# A nanobody against a Campylobacter concisus ATP-binding cassette protein

Target sequence: MVRSSLRELISYPNKNEQNDSEIYKILARVGLNKFKNLDEILDYPKIMSEGEAQRLNFARVYLAKPKFLFLDEATSALDNTSAAKILKNLKSDFKELGVMMITHQRELFELFDEVIDIKSE

Starting nanobody sequence: QVQLVESGGGLVQAGGSLRLSCAASGFTLSSYAMAWFRRAPGKEREFVALIRSRTGRTIYTDSVKGRFTISRDHAKNTVSLQMNSLRPEDTAVYYCARPILPSGSNIFVGFIYWGQGTRVTVSA

Modelled complex:
């Protein structure tokens, strides 16, 4: 189904683990706090900007709590300041999370322990 | 339901080779990036290799580049890790993993589906 609530969209494929206070904290943490009604049914893919869709993926990280995160141009629609803030927040909020990122946003490189230039392959 | 079953582990001498296999069920392998991770005794799980869904591009951690090859077989719905020139530091339980969502773009959000692992022991 293309139309859903934001609660469903953030939780997909899992559906049963949220209280509203935690969801709103997560939305604020990733810069999506403009969405106030978790249960309104909309075509979110059509109404979200590409940057908002990227932020939604980070909200899913907060809910899923993975042990390893692979990011492939995951902040390309965000300016460098916003992208850096999200990554700094992840580092602060998930101290045991392993992160590997492929990006052209060179300003983000300082946030990582190692940087590899894949063009030199 | 998503299931990942690793096999092919065992005991091998340093310099030897093993081929790990990951049988996937409950989803179409070609729609997802797939990865191998490993956990050495007393250490945290670490990334080993990844193969992307659309391009088939591969990424390896530096310590295994040139020695390990990740591949997939869509007909058998399996992912494999060919491990050559094995070293004692490759000793670990190896896990196959799949991310939460299929790759509709170059964004992968979390690896949450894991197999039970297959043990590889490399003796000196």
């Amino acid at each position: 189904m293309v139309r859903s609530s934001l609660r469903e969209l953030i939780s997909y494929p899992n559906k049963n683990e949220q209280n509203d206070s935690e969801i709103y904290k997560i939305l604020a943490r990733v810069g999506l706090n403009k969405f106030k009604n978790l249960d309104e049914i909309l075509d979110y893919p059509k109404i979200m900007s590409e940057g908002e869709a990227q932020r939604l993926n980070f909200a899913r990280v907060y809910l899923a709590k993975p042990k390893f995160l692979f990011l492939d141009e995951a902040t390309s629609a965000l300016d460098n300041t916003s992208a850096a803030k999200i990554l700094k927040n992840l580092k602060s909020d998930f101290k045991e999370l392993g992160v590997m990122m492929i990006t052209h946003q060179r300003e983000l490189f300082e946030l990582f322990d190692e940087v590899i230039d894949i063009k030199s392959e | 339901q998503v299931q990942l079953v690793e096999s092919g582990g065992g005991l091998v001498q340093a310099g030897g080779s093993l081929r790990l296999s990951c049988a996937a069920s409950g989803f179409t392998l070609s729609s997802y990036a797939m990865a191998w991770f490993r956990r050495a005794p007393g250490k945290e799980r670490e990334f080993v290799a990844l193969i992307r869904s659309r391009t088939g591009r591969t990424i390896y951690t530096d310590s295994v580049k040139g020695r390990f090859t990740i591949s997939r077989d869509h007909a058998k719905n399996t992912v494999s890790l060919q491990m050559n020139s094995l070293r004692p530091e490759d000793t670990a339980v190896y896990y196959c993993a799949r991310p939460i969502l299929p790759s509709g773009s170059n964004i992968f959000v979390g690896f949450i589906y894991w197999g039970q692992g297959t043990r590889v022991t490399v003796s000196a």

The target is an ATP-binding cassette domain-containing protein from Campylobacter concisus, possibly a single domain of it. The binder is a 124-residue nanobody (VHH), numbered sequentially rather than by an antibody scheme.

The site includes a target strand running from Lys67 to Asp72, a helical stretch from Gln54 to Ala64, and loop residues such as Tyr12, Pro13 and Pro66. All structures and binding outcomes here are computed, not measured.

## Trial 1: I59Y and N106Q

Predicted binding for the I59Y and N106Q variant seems level with the starting design, which remains the running best. The edits put an aromatic ring in CDR2 and lengthen an amide side chain in CDR3. Neither design can be placed reliably on the target, so there are no contacts to compare.

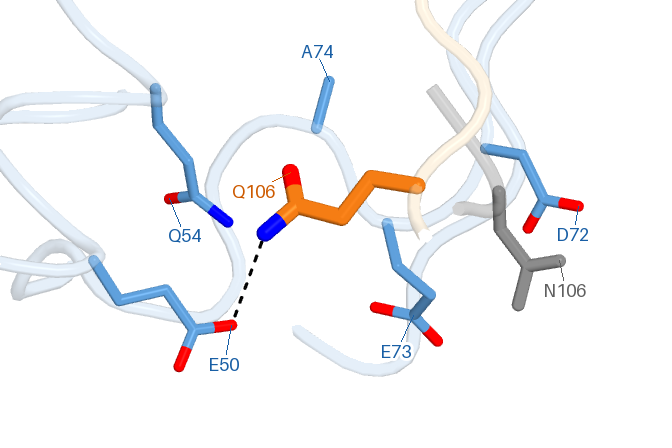
N106Q is shown with the old side chain in gray, the new one in orange, and target residues including Gln54, Asp72 and Glu73 in blue. Throughout, dashed lines are the polar contacts of just the one model drawn; the text follows the consensus of the predictions, so the two can differ.

## Trial 2: L101V

With L101V introduced, modelled affinity holds steady. This CDR3 side chain becomes shorter but stays hydrophobic. The binder's position remains uncertain, and the edit is not kept.

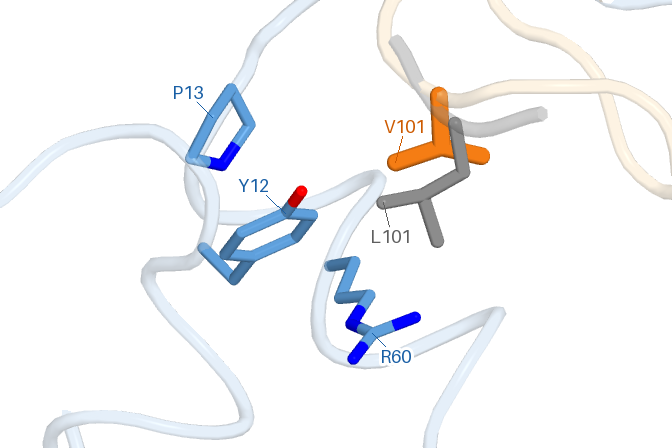
L101V is shown with target Tyr12, Pro13 and Arg60.

## Trial 3: F108I

In predicted binding, F108I is neither a gain nor a loss. A branched aliphatic group replaces a ring in CDR3 without producing a defined complex, and the binder retains Phe108.

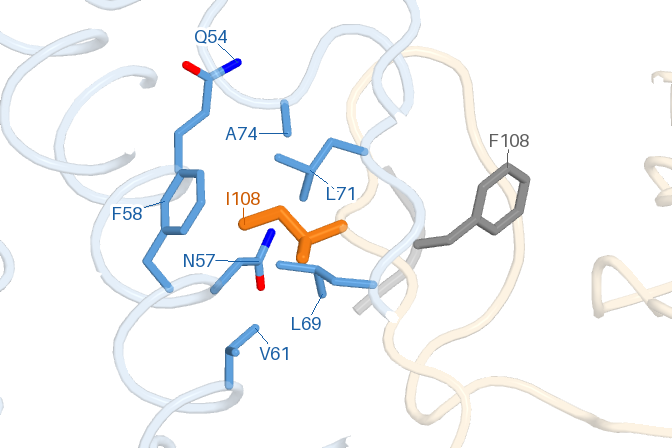
F108I is shown with target Phe58, Val61, Leu69 and Leu71.

## Trial 4: F108L

Introducing F108L leaves the expected affinity about the same, and the starting design stands. Leucine, like isoleucine, fails to settle the binder on the target. Ties between such uncertain complexes say little about what a position prefers.

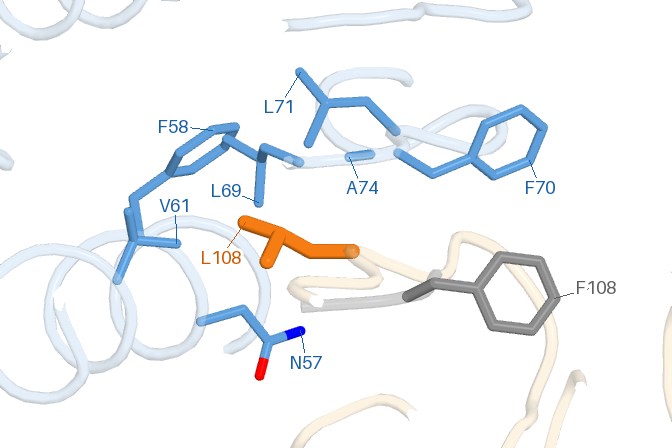
F108L is shown with target Asn57, Phe58, Val61 and Leu69.

## Trial 5: L101E

The computed effect of L101E on binding is essentially null. A carboxylate replaces a hydrophobic group in CDR3, again with no dependable contacts to interpret. The binder keeps Leu101.

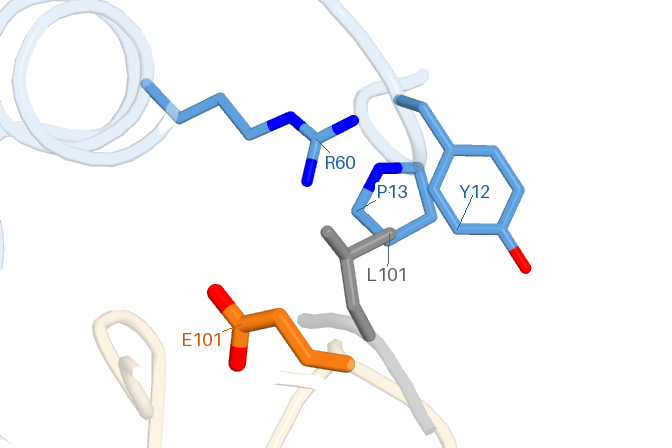
L101E is shown with target Tyr12, Pro13 and Arg60.

## Trial 6: V109W

Predicted binding for V109W is stronger, and this variant becomes the running best. The binder now has a defined position: Trp109 in CDR3 lies against target Phe70, and their backbones hydrogen-bond. Valine has the same backbone groups, so the likely difference is the broad indole ring, which may hold the loop in register with the target strand.

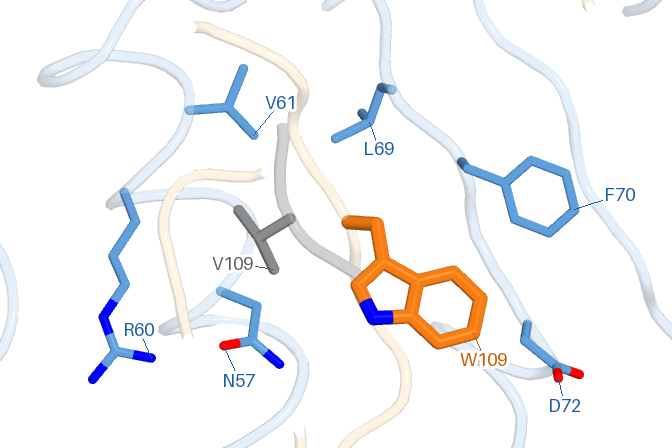
V109W is shown with target Leu69, Phe70 and Asp72.

## Trial 7: R52Q

With R52Q introduced, computed affinity is about unchanged, and the edit is set aside. Arg52 in CDR2 forms a salt bridge with target Asp72, whereas glutamine makes no persistent contact. That ion pair apparently contributes little.

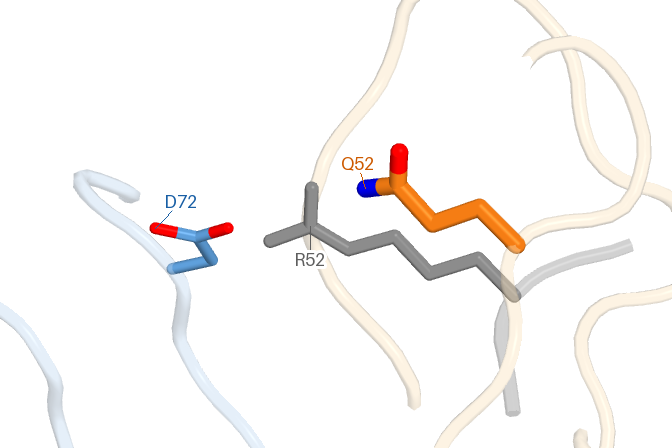
R52Q is shown with target Asp72.

## Trial 8: F111W

In modelled binding, F111W is a large step backward. Phe111 in CDR3 rests against target Phe68 and makes backbone hydrogen bonds with target Lys67 and Phe68. With tryptophan the complex is no longer well defined, perhaps because the larger ring cannot fit while the backbones stay paired.

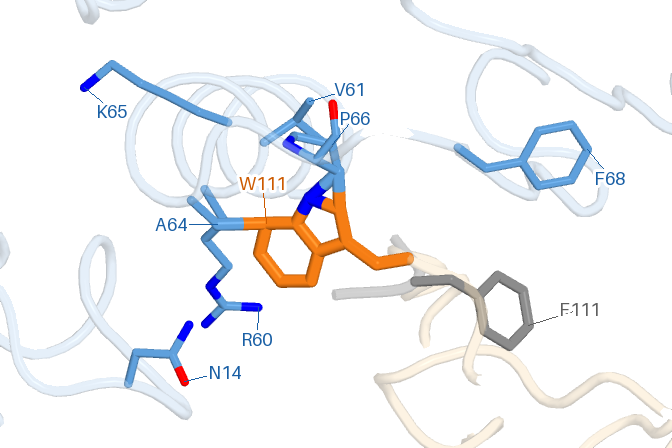
F111W is shown with target Asn14, Pro66 and Phe68.

## Trial 9: F111L

Introducing F111L sharply lowers predicted affinity. Leucine is hydrophobic but lacks the flat face that binder Phe111 presents to target Phe68, and the binder's placement becomes uncertain. Hydrophobicity alone seems insufficient here.

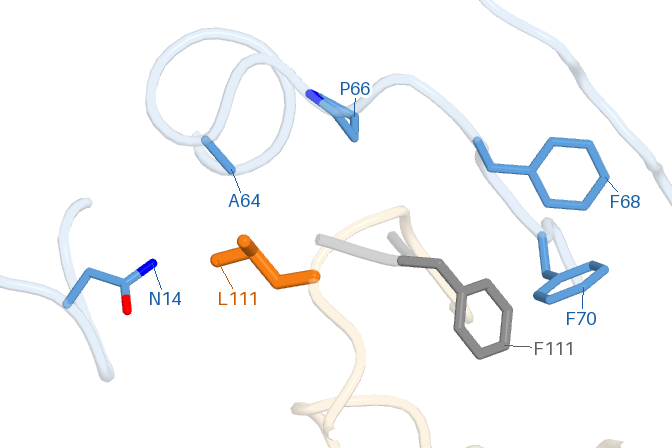
F111L is shown with target Pro66, Phe68 and Phe70.

## Trial 10: I59V and I112L

The expected effect of I59V with I112L on binding is unfavorable. In the running best, Ile59 in CDR2 touches target Phe70, and Ile112 in CDR3 touches target Pro66. Shortening one and rebranching the other may loosen this packing, but the variant has no reliable geometry and neither edit can be singled out.

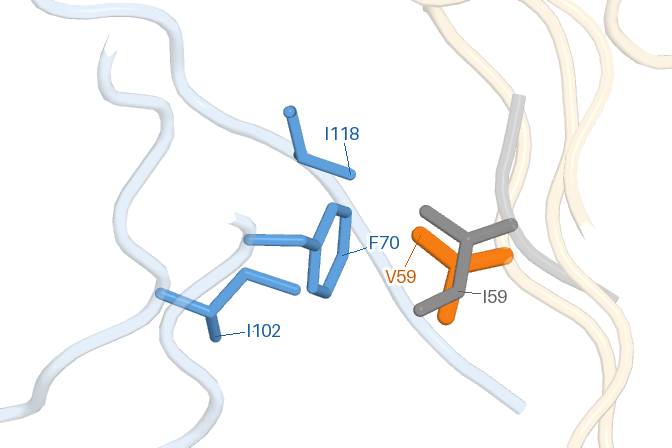
I59V is shown with target Phe70, Ile102 and Ile118.

## Trial 11: I59Y and F111W

Computed binding for the I59Y and F111W variant is weaker than for the running best. The edits enlarge side chains that meet target Phe70 and Phe68, respectively, and no dependable complex results. F111W is harmful alone and could account for the loss, leaving the role of I59Y unresolved.

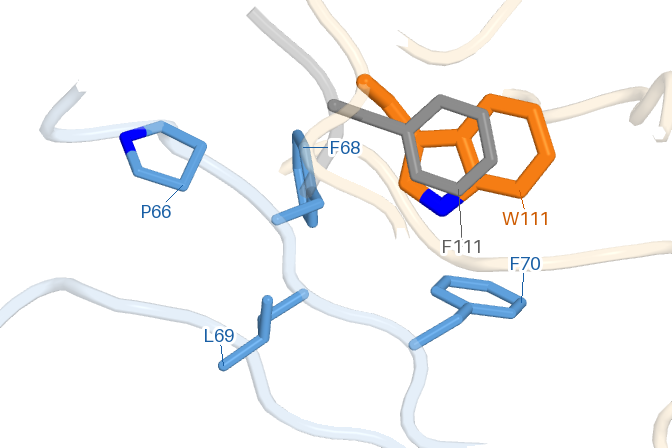
F111W is shown with target Pro66, Phe68, Leu69 and Phe70.

## Trial 12: N106L and F108T

With N106L and F108T introduced, predicted affinity falls steeply. Binder Asn106 only grazes target Asn57, while binder Phe108 nestles among target Asn57, Phe58, Val61, Leu69 and Leu71. The variant cannot be placed with confidence. A small, polar threonine probably fills this largely hydrophobic pocket poorly, although the edits are not tested separately.

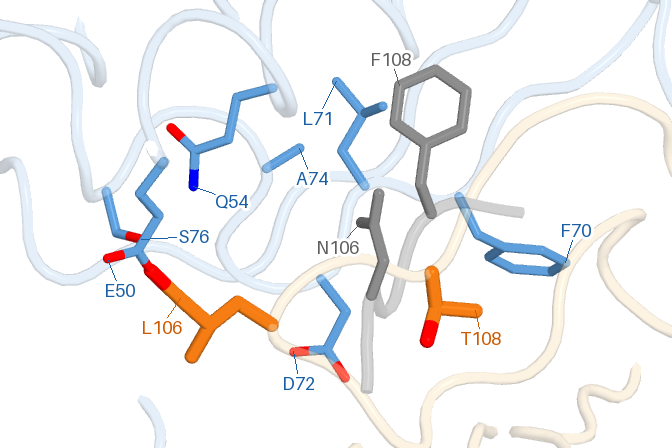
F108T and N106L are shown with target Gln54, Leu71, Asp72 and Ala74.

## Trial 13: F111Y

In computed binding, F111Y is a major setback, and the V109W design remains the running best. Tyrosine adds only a hydroxyl to the ring that meets target Phe68, yet the complex loses definition. The hydroxyl may lack either room or a hydrogen-bonding partner.

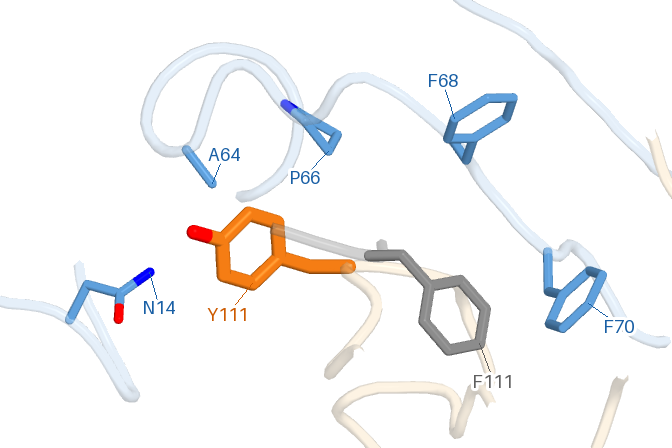
F111Y is shown with target Asn14, Pro66 and Phe68.

## Trial 14: I107R

Introducing I107R greatly raises modelled affinity, and the edit joins V109W in the running best. Ile107 in CDR3 already touches target Asp72 and pairs with its backbone. Arginine preserves these contacts while adding a salt bridge and further hydrogen bonding to that backbone, so charge complementarity plausibly explains the gain.

Elsewhere, binder Phe108 reaches target Ala74, binder Leu50 leaves target Phe70, and binder Arg52 gives up its own salt bridge to Asp72.

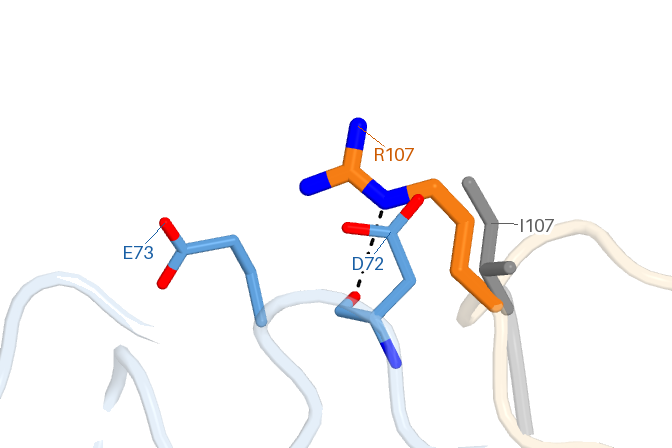
I107R is shown with target Asp72 and Glu73.

## Trial 15: G110L and I112V

The predicted effect of G110L with I112V on binding is favorable, and both CDR3 edits are carried forward. Binder Gly110 only brushes target Pro66, Phe68 and Leu69, whereas leucine fits against target Arg60, Val61, Pro66 and Leu69. Valine at 112 retains isoleucine's contacts with target Ala64 and Pro66 but loses Pro13. Filling the space between helix and strand is a plausible benefit, though neither edit is isolated.

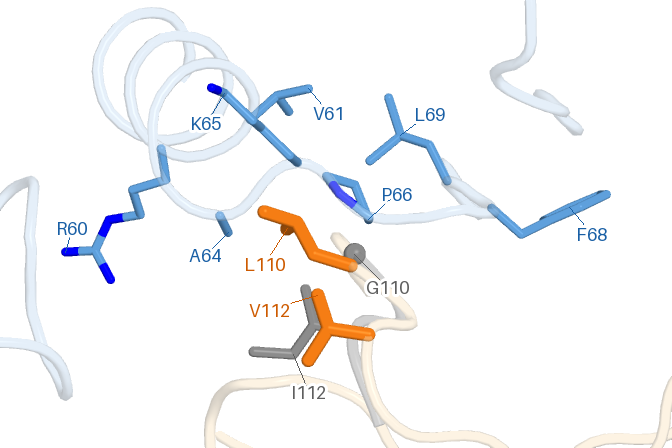
G110L and I112V are shown with target Arg60, Val61, Ala64, Pro66 and Leu69.

## Trial 16: I100E and F111L

Modelled binding for the I100E and F111L variant is far weaker than for the running best. Glu100 in CDR3 keeps isoleucine's contact with target Pro13 and adds a hydrogen bond to target Asn14. Binder Leu111 preserves the backbone pairing and still meets target Phe68.

Binder Leu50 and Trp109 gain contacts with target Phe70 and Asp72, respectively, while binder Leu101 and Val112 lose target Arg60 and Ala64. These exchanges do not explain so large a drop, although it agrees with the result for F111L alone.

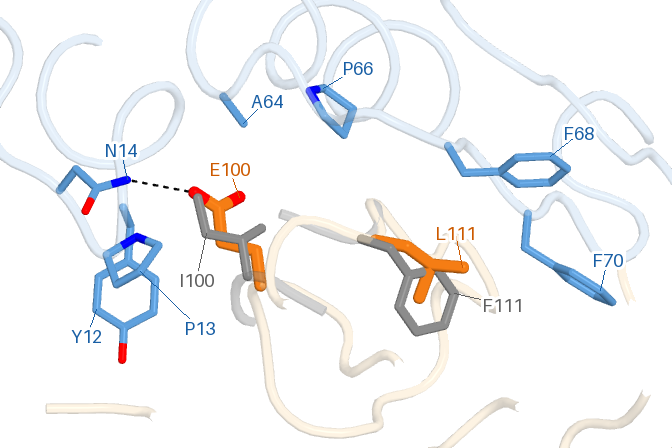
F111L and I100E are shown with target Pro13, Asn14, Pro66 and Phe68.

## Trial 17: R107I

With R107I introduced, expected affinity falls, so the binder keeps Arg107. Isoleucine maintains the packing and backbone pairing with target Asp72 but cannot form the salt bridge. This reversal supports the inference that the charged group matters.

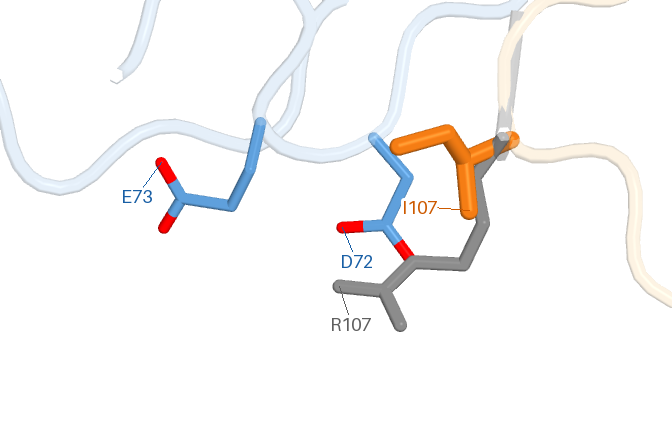
R107I is shown with target Asp72 and Glu73.

## Trial 18: V112A

In predicted binding, V112A is a step backward and is not kept. Binder Val112 spans target Ala64 and Pro66, while alanine reaches only Pro66. A methyl group appears too small to cover this nonpolar patch.

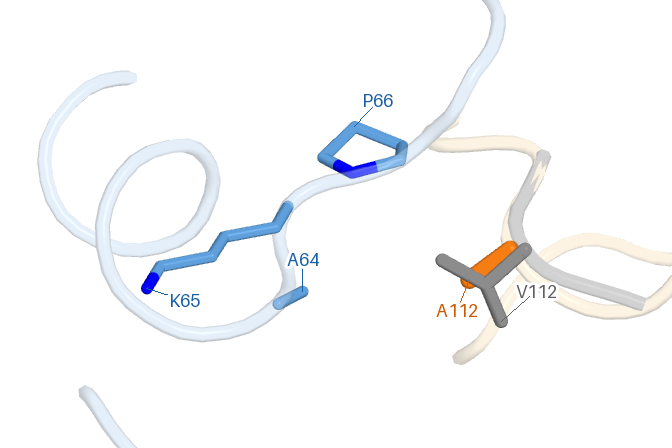
V112A is shown with target Ala64, Lys65 and Pro66.

## The overall best: I107R, V109W, G110L and I112V

The design from trial 15 is the overall best, with a confidently modelled interface and far stronger predicted binding than the start.

Final nanobody sequence: QVQLVESGGGLVQAGGSLRLSCAASGFTLSSYAMAWFRRAPGKEREFVALIRSRTGRTIYTDSVKGRFTISRDHAKNTVSLQMNSLRPEDTAVYYCARPILPSGSNRFWLFVYWGQGTRVTVSA

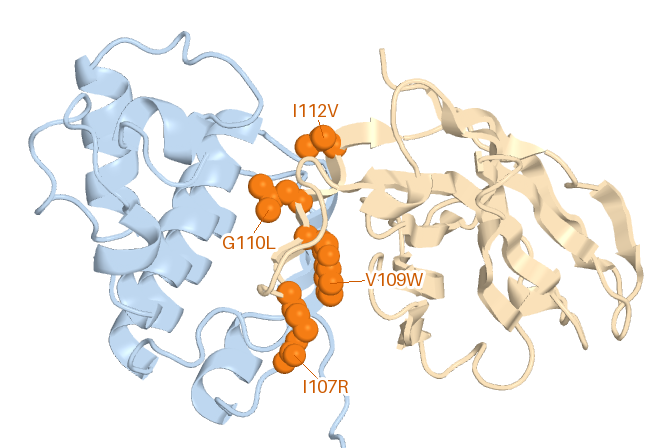
The whole final complex is shown with the target in pale blue, the binder in pale orange, and the I107R, V109W, G110L and I112V side chains as orange spheres.

## What this target wants from a binder

The predictions favor a CDR3 segment, positions 107 to 112, that runs along the target strand and pairs with its backbone. Binder Arg107 supplies a positive charge for target Asp72, while binder Trp109 and Phe111 supply aromatic faces for target Phe70 and Phe68. The alternating positions are best kept hydrophobic: Phe108 and Leu110 lie between the target's helix and strand, and Val112 covers target Ala64 and Pro66.

Around this core, binder Ile59 meets target Phe70, and binder Ile100 and Leu101 meet the target loop at Pro13 and Tyr12. Framework Phe37, Phe47 and Trp114 gather around target Phe68, though no trial tests them.

The predictions disfavor replacing binder Phe111 with tryptophan, tyrosine or leucine, exchanging Arg107 for isoleucine, and shrinking Val112 to alanine. On the weaker evidence of paired edits, they also argue against a small polar residue at 108 and against combining I59V with I112L.